# Mutating a nanobody against an XRE family regulator

The target is an XRE family transcriptional regulator from Eggerthellaceae.

Target sequence: MDNRIAALLKERNIKPASFAEMAMIPASTVYAIVNGTTKFDKIGIGTFIKIAKALGMTVEELYFGTYEIDPALSEITATYRQTTPEGKRFMSANAKTVREVYPTDEAKNGGENNVQDDHVSGVA

Starting nanobody, numbered sequentially along the chain: EVQLVESGGGQVETGGSLRLSCQASGSTSSIRLYAWFRQRPGKEREFVATINLIVRSITYGSSVKGRFTISRDNAKSTVYLQMNSLKPEDTAVYYCYARGPGGDSWGQGTQVTVSS

Folding the sequences together gives this model.
């Protein structure tokens, strides 16, 4: 079974040698990952971060695959990245206020409830 | 869905300069990364430059570092490749590439020809 990195490079039509330069990692490292010599879960974190960066993905997205992303969350994230330090501070301050005024049931209980009565956070 | 259109290619003499543009349209606010690739005659497509919008970093291919500069105008959803000190070896079709959560896109390419 091809690992996610091999599949992504094939899907994007990016050759391993080009990707090595793009990610600033040795070509031998990329070939070892693509051909399965280096297992996906054995890639060192430093190399994994460089790969995610070169793929335009977060580490979490690369590791867990297609992460389901709320379109509204994507827009909020993109806005934060594309605004000034003043804009970032404004967004952060408002996010804190919203969290305090409109907490989820889990956030109200300080996380002690995983209660199920409610969805347990982090269950796959 | 992102569409990419390159422009600014053409003929130039050795030592000259060109600036390529890549205009993005569609769902451009979600783009996380732009890159330029090129395909020289008889060669495979190769990496030229990339700009990562998540961590705000830029990387160049070894054959162009110091001569080419990637930059971006966020307001116009446009990425540029300033190419200085051009050599005949830079003759290629140059492709713009963009990636975000919705997938990736390639432009149709623009020809750059550097004459002796």
């Amino acid at each position: 079974m091809d690992n996610r990195i091999a599949a992504l490079l094939k899907e994007r039509n990016i050759k391993p040698a080009s990707f090595a330069e793009m990610a600033m990692i040795p070509a031998s490292t990329v070939y070892a990952i693509v051909n399965g010599t280096t297992k996906f879960d054995k890639i060192g974190i430093g190399t994994f971060i460089k790969i995610a960066k070169a793929l335009g993905m977060t580490v979490e997205e690369l590791y867990f695959g297609t992460y389901e992303i709320d379109p509204a969350l994507s827009e909020i994230t993109a806005t934060y990245r594309q605004t000034t330090p003043e804009g970032k501070r404004f967004m952060s301050a408002n996010a804190k206020t919203v969290r305090e005024v409109y907490p989820t049931d889990e956030a109200k209980n300080g996380g002690e409830n995983n209660v199920q009565d409610d969805h347990v956070s982090g269950v796959a | 869905e992102v569409q990419l259109v390159e422009s600014g290619g053409g003929q130039v003499e050795t030592g000259g300069s060109l600036r390529l543009s890549c205009q993005a349209s569609g769902s451009t606010s979600s783009i996380r990364l732009y890159a330029w690739f090129r395909q020289r005659p008889g060669k495979e497509r190769e990496f030229v430059a990339t700009i990562n919008l998540i961590v705000r970093s830029i990387t160049y291919g070894s054959s162009v570092k110091g001569r080419f500069t990637i930059s971006r105008d966020n307001a116009k959803s446009t990425v540029y490749l300033q190419m200085n000190s051009l050599k005949p070896e830079d003759t290629a079709v140059y492709y713009c590439y963009a990636r975000g959560p919705g997938g990736d896109s390639w432009g149709q390419g623009t020809q750059v020809t550097v004459s002796s």

All structures and outcomes here are computational predictions, and none comes from an assay.

## Mutant 1

Are tyrosine in place of the nanobody's Arg32 and glutamine in place of Ala35 (both CDR1), with phenylalanine in place of Tyr97 (CDR3), harmful or helpful to the complex?

Very harmful, the prediction says, and no reliable binding arrangement emerges. Arg32 originally forms a salt bridge with target Glu61, which tyrosine cannot make. Ala35 only grazes target Met22, and Tyr97 target Arg12 and Ile14. The three mutations cannot be separated here.

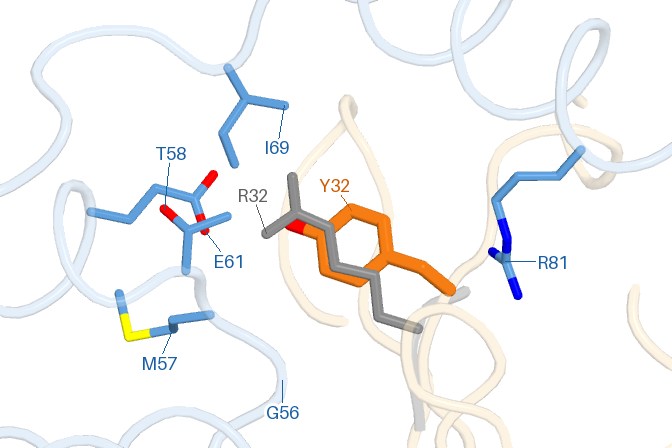
Tyrosine in place of Arg32 near target Glu61 and Arg81, with the old side chain gray, the new one orange and target residues blue. Only one of the repeated predictions is pictured each time, with dashes for its possible hydrogen bonds; only those that persist from model to model count as bonds in the text.

## Mutant 2

Does histidine in place of Arg32 alone leave the target bound more firmly than the starting design does?

No, far less firmly in the prediction, again without a dependable placement. Histidine is shorter and mostly uncharged, so the likely cost is the salt bridge to target Glu61.

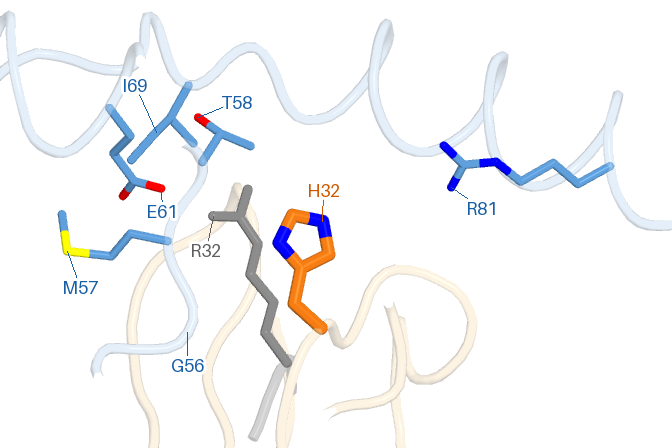
Histidine in place of Arg32, near target Glu61 and Arg81.

## Mutant 3

Do lysine in place of Ser29 (CDR1), tyrosine in place of Ile54 (CDR2) and isoleucine in place of Arg99 (CDR3) help or harm binding?

They help predicted binding, and this becomes the best design so far. Ile99 lies against target Arg12 as arginine did, but without pairing two positive charges. Tyr54 keeps the contact with target Arg81 and adds Thr58, while Lys29, like serine, only brushes target Glu75. Relief of repulsion is plausible, though no single mutation can take the credit.

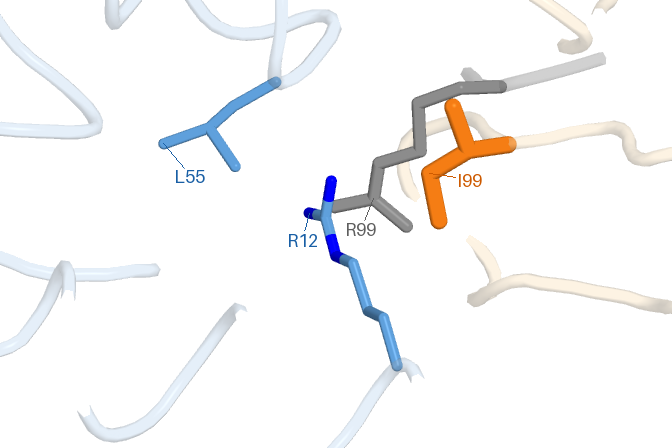
Isoleucine in place of Arg99, near target Arg12 and Leu55.

## Mutant 4

Should isoleucine in place of Tyr54 be a priority when choosing binders to make?

Not particularly: predicted binding is about unchanged, and tyrosine stays. The ring rests on target Thr58 and Arg81, whereas isoleucine scarcely reaches Arg81. The previous gain therefore seems to come from position 29, position 99 or both.

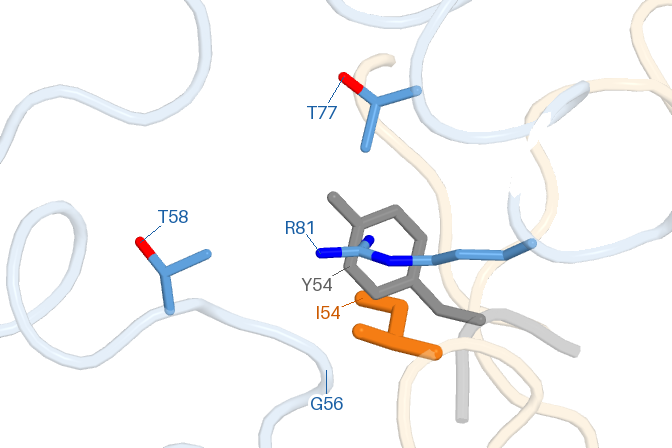
Isoleucine in place of Tyr54, near target Thr58 and Arg81.

## Mutant 5

Is binding preserved with phenylalanine in place of Leu33 (CDR1), plus tyrosine in place of Leu53 and proline in place of Thr59 (both CDR2)?

No, predicted binding is greatly reduced. Phe33 extends leucine's contacts with target Met22 and Ala54 to Leu55 and Gly56. Tyr53 reaches target Gln82 where leucine had no steady partner, and Pro59 touches target Met22 as well as Met24. These added contacts do not explain the loss, and the culprit is unresolved.

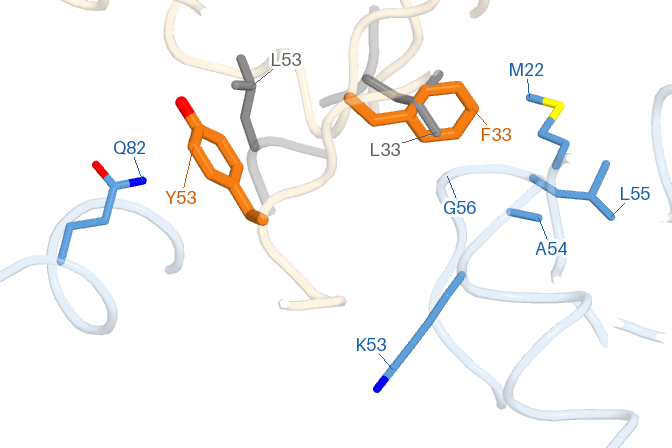
Phenylalanine in place of Leu33 and tyrosine in place of Leu53, near target Met22, Ala54 and Gln82.

## Mutant 6

With valine in place of Thr50 in CDR2, is the nanobody a stronger or weaker binder than the best design so far?

Neither; it is predicted to be on par, and threonine stays. Swapping a hydroxyl for a methyl turns a glancing contact with target Met22 into hydrophobic packing. However, nanobody Phe37 loses Met22 and Leu33 loses target Ala54, which may cancel the benefit.

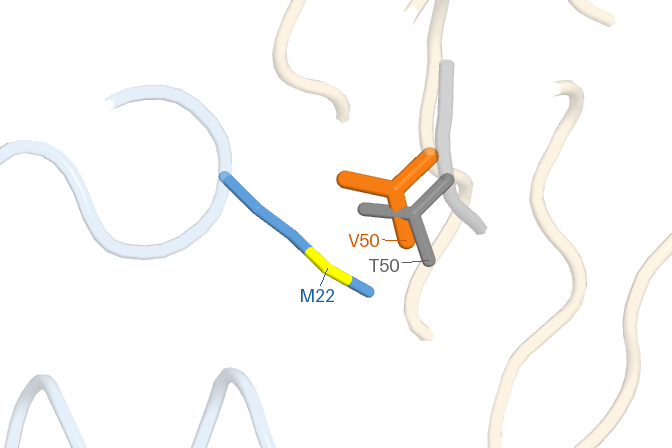
Valine in place of Thr50, beside target Met22.

## Mutant 7

Is aspartate in place of Arg56 in CDR2 harmful or helpful to the complex?

Very harmful, as modelled. Neither side chain holds a steady target contact, so direct interactions offer no explanation. Elsewhere, nanobody Leu33 loses target Met22 and Glu44 loses target Lys15, hinting that the charge reversal alters how the nanobody sits.

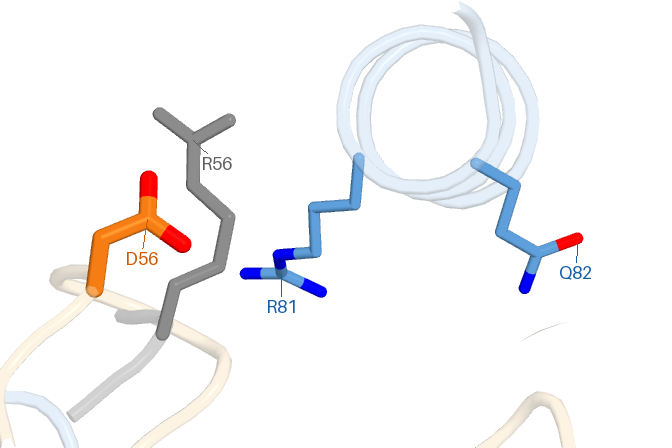
Aspartate in place of Arg56, near target Arg81 and Gln82.

## Mutant 8

Do asparagine in place of Leu53 and lysine in place of Val55 (both CDR2), with glutamine in place of Tyr97, hold the target more firmly than the best design so far?

No, the predicted hold is far weaker, with no trustworthy arrangement. Val55 normally nestles against target Lys53, where another lysine could be repelled. Glutamine also removes the ring that lies on target Ile14, while Leu53 has no lasting contact to lose. Any of the three could contribute.

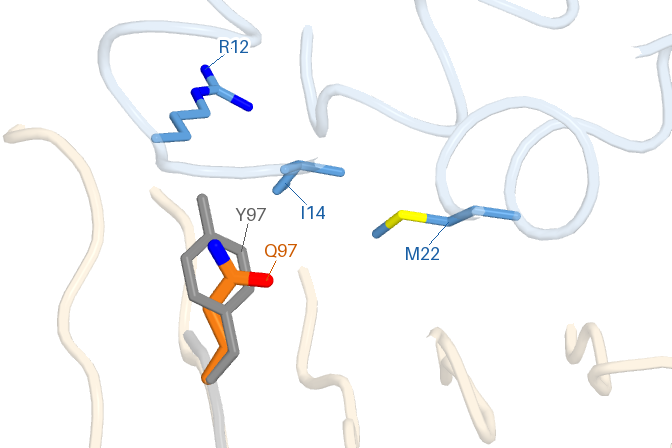
Glutamine in place of Tyr97, overlaid on the earlier design's pose near target Arg12, Ile14 and Met22.

## Mutant 9

Put plainly, does arginine in place of Leu33 help or harm binding?

It harms predicted binding severely. Leucine covers target Met22 and Ala54. Arginine keeps Ala54 but gives up Met22, and it hydrogen bonds to the backbone of target Lys53 while nanobody Asn52 loses its own bond there. A long, charged side chain probably suits this hydrophobic patch poorly.

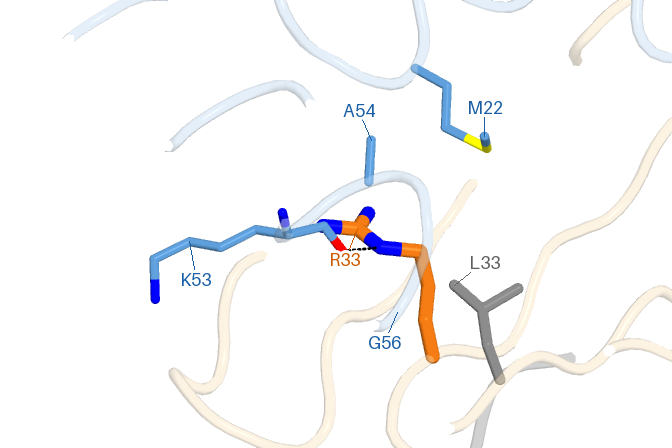
Arginine in place of Leu33, near target Met22, Lys53 and Ala54.

## Mutant 10

Does glutamate in place of Ser57 in CDR2 deserve priority?

Yes, predicted binding rises, making this the best design so far. Serine has no steady partner, but the longer, negative glutamate lies along target Lys53 and forms a salt bridge with it. That pairing apparently outweighs the contact nanobody Leu33 loses with target Met22.

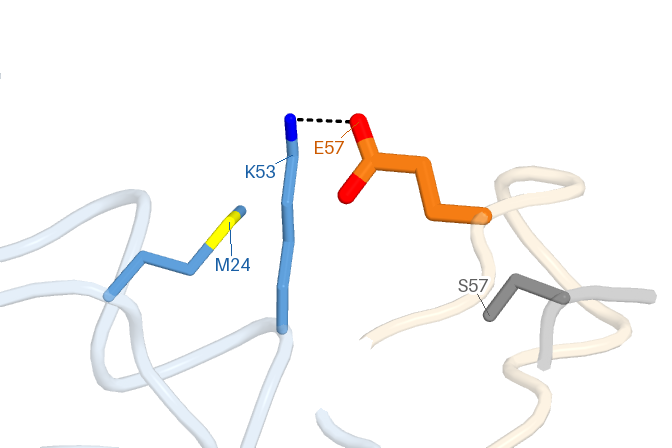
Glutamate in place of Ser57, near target Met24 and Lys53.

## Mutant 11

Is binding preserved with tyrosine in place of Ile99?

Preserved and improved, by prediction, so this is now the best design so far. Isoleucine packs only against target Arg12, whereas the broad, uncharged ring also reaches Gly56 and Met57, a likely source of the gain. Other contacts shift too: nanobody Arg56 now hydrogen bonds to the backbone of target Arg81, and Tyr97 leaves target Ile14.

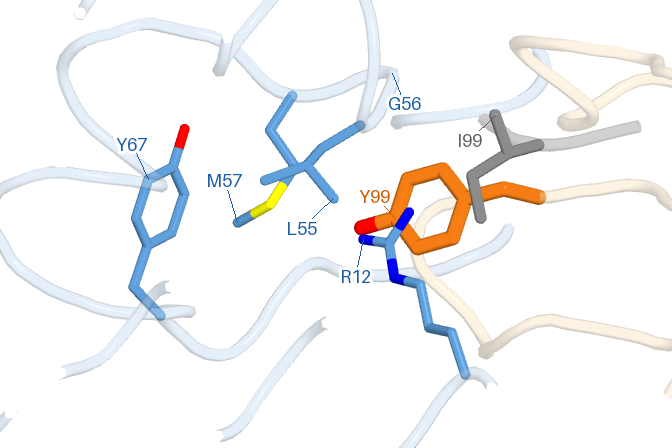
Tyrosine in place of Ile99, near target Arg12, Gly56 and Met57.

## Mutant 12

Do serine in place of Lys29, isoleucine in place of Tyr54 and aspartate in place of Arg56 make a stronger or weaker binder?

Much weaker in the prediction, which finds no convincing placement. The replaced residues all touch the target: Lys29 at Glu75, Tyr54 at Thr58 and Arg81, and Arg56 at the Arg81 backbone. Aspartate is the main suspect, since it was damaging alone in mutant 7, whereas Ile54 was tolerated in mutant 4.

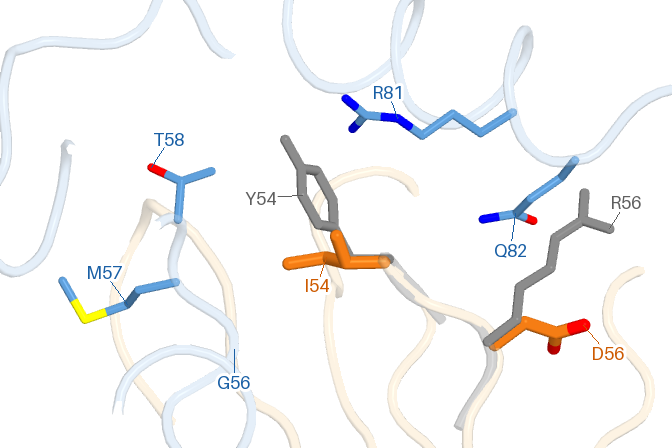
Isoleucine in place of Tyr54 and aspartate in place of Arg56, overlaid on the earlier design's pose near target Thr58, Arg81 and Gln82.

## Mutant 13

Is serine in place of Lys29, by itself, harmful or helpful?

Neither; it is predicted to be roughly neutral, and lysine stays. Lysine rests against target Glu75, and serine hydrogen bonds to it instead, so the charge seems dispensable. Together with mutant 4, this points indirectly to position 99 as the source of mutant 3's gain.

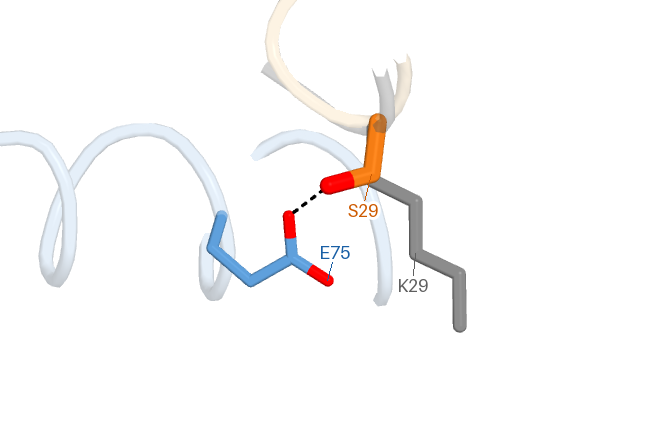
Serine in place of Lys29, beside target Glu75.

## Mutant 14

Is the target bound more firmly with serine in place of Arg32, glutamine in place of Glu57 and glutamine in place of Tyr97?

No, far less firmly, as computed. Ser32 keeps a hydrogen bond to the backbone of target Gly56 but loses the salt bridge to Glu61. Gln57 loses the one to target Lys53, and Gln97 lacks tyrosine's hydrogen bond to target Arg12. Losing both charge pairs fits earlier results, though each mutation's share is unknown.

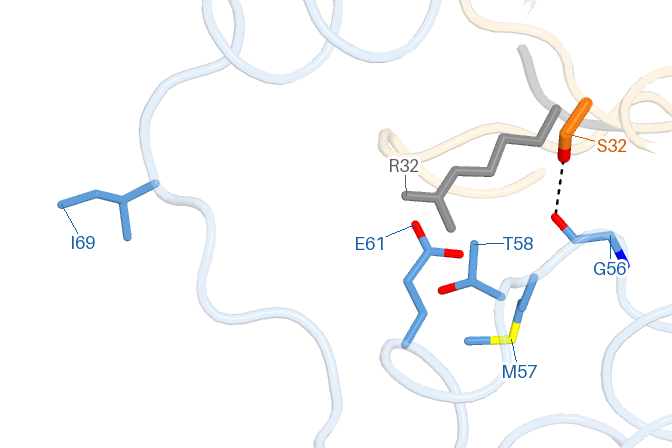
Serine in place of Arg32, near target Gly56 and Glu61.

## Mutant 15

Does leucine in place of Thr59 help or harm binding?

It harms predicted binding. Both residues contact target Met24, so the extra hydrophobic bulk finds no new partner. Meanwhile, nanobody Arg45 loses its backbone hydrogen bond to target Ser18, and Arg56 its bond to the backbone of target Arg81. The larger side chain may nudge the interface out of position.

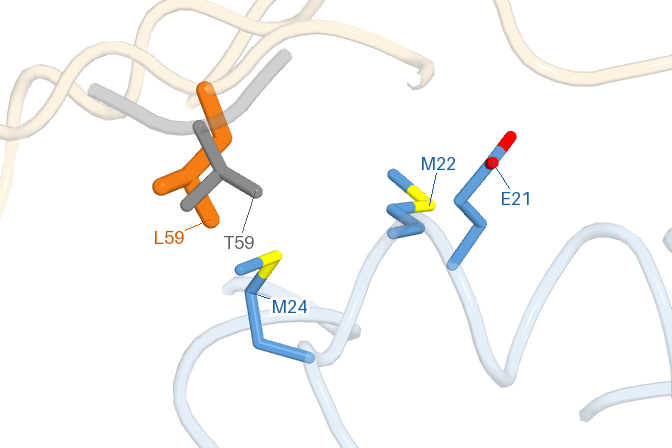
Leucine in place of Thr59, near target Glu21, Met22 and Met24.

## Mutant 16

Should proline in place of Thr59, by itself, be prioritized?

No, predicted binding falls steeply. Proline adds target Met22 to the Met24 contact, but nanobody Arg45 again loses its bond to target Ser18, and Tyr54 loses target Thr58 and its hydrogen bond to Arg81. Rigid and lacking a backbone NH, proline may distort the strand. It could also account for mutant 5.

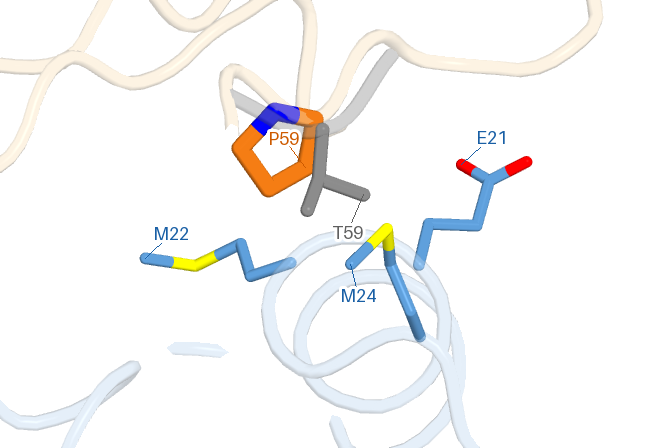
Proline in place of Thr59, near target Glu21, Met22 and Met24.

## Mutant 17

Is binding preserved with asparagine in place of Tyr54?

Yes, essentially preserved in the prediction, and tyrosine stays. Tyrosine lies on target Thr58 and Arg81 and hydrogen bonds to the latter, while asparagine makes no steady contact. As with isoleucine, the ring's interactions appear to contribute little.

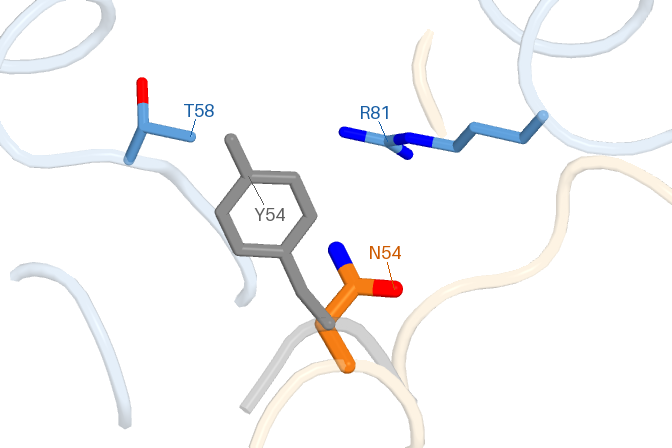
Asparagine in place of Tyr54, near target Thr58 and Arg81.

## What this target wants

The best design overall is mutant 11, which carries Lys29, Tyr54, Glu57 and Tyr99. It is predicted to bind far better than the start, with a confidently modelled interface.

Final sequence: EVQLVESGGGQVETGGSLRLSCQASGSTKSIRLYAWFRQRPGKEREFVATINLYVREITYGSSVKGRFTISRDNAKSTVYLQMNSLKPEDTAVYYCYAYGPGGDSWGQGTQVTVSS

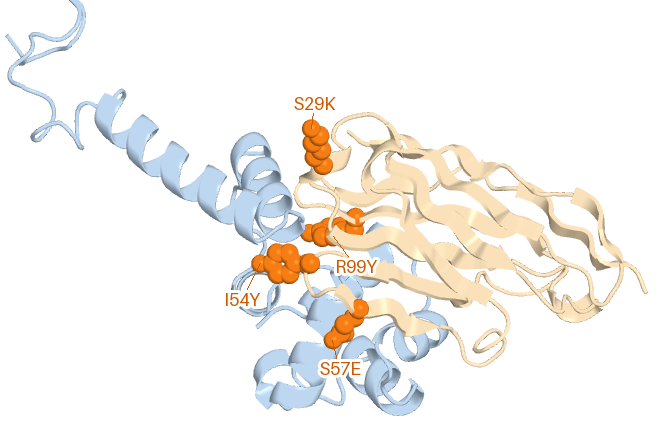
The final complex, with the target pale blue, the nanobody pale orange and side chains that differ from the start as orange spheres.

The predictions favor two salt bridges: nanobody Arg32 to target Glu61, and nanobody Glu57 to target Lys53. At position 99 they favor an uncharged aromatic ring spanning target Arg12, Gly56 and Met57. Around target Met22 and Met24, they favor hydrophobic leucine at 33 and compact threonine at 59, with threonine or valine at 50.

Nanobody Phe37 and Phe47 also cover target Met22, and Asn52 and Trp106 hydrogen bond to the target's backbone, but none is tested by mutation. Val55 and Tyr97 change only in combinations, so their importance is uncertain. Positions 29 and 54 tolerate the alternatives tried.

The predictions disfavor replacing Arg32, and they disfavor arginine at 33, aspartate at 56, leucine or proline at 59, and probably a positive charge at 99. Extra contacts alone do not ensure better predicted binding.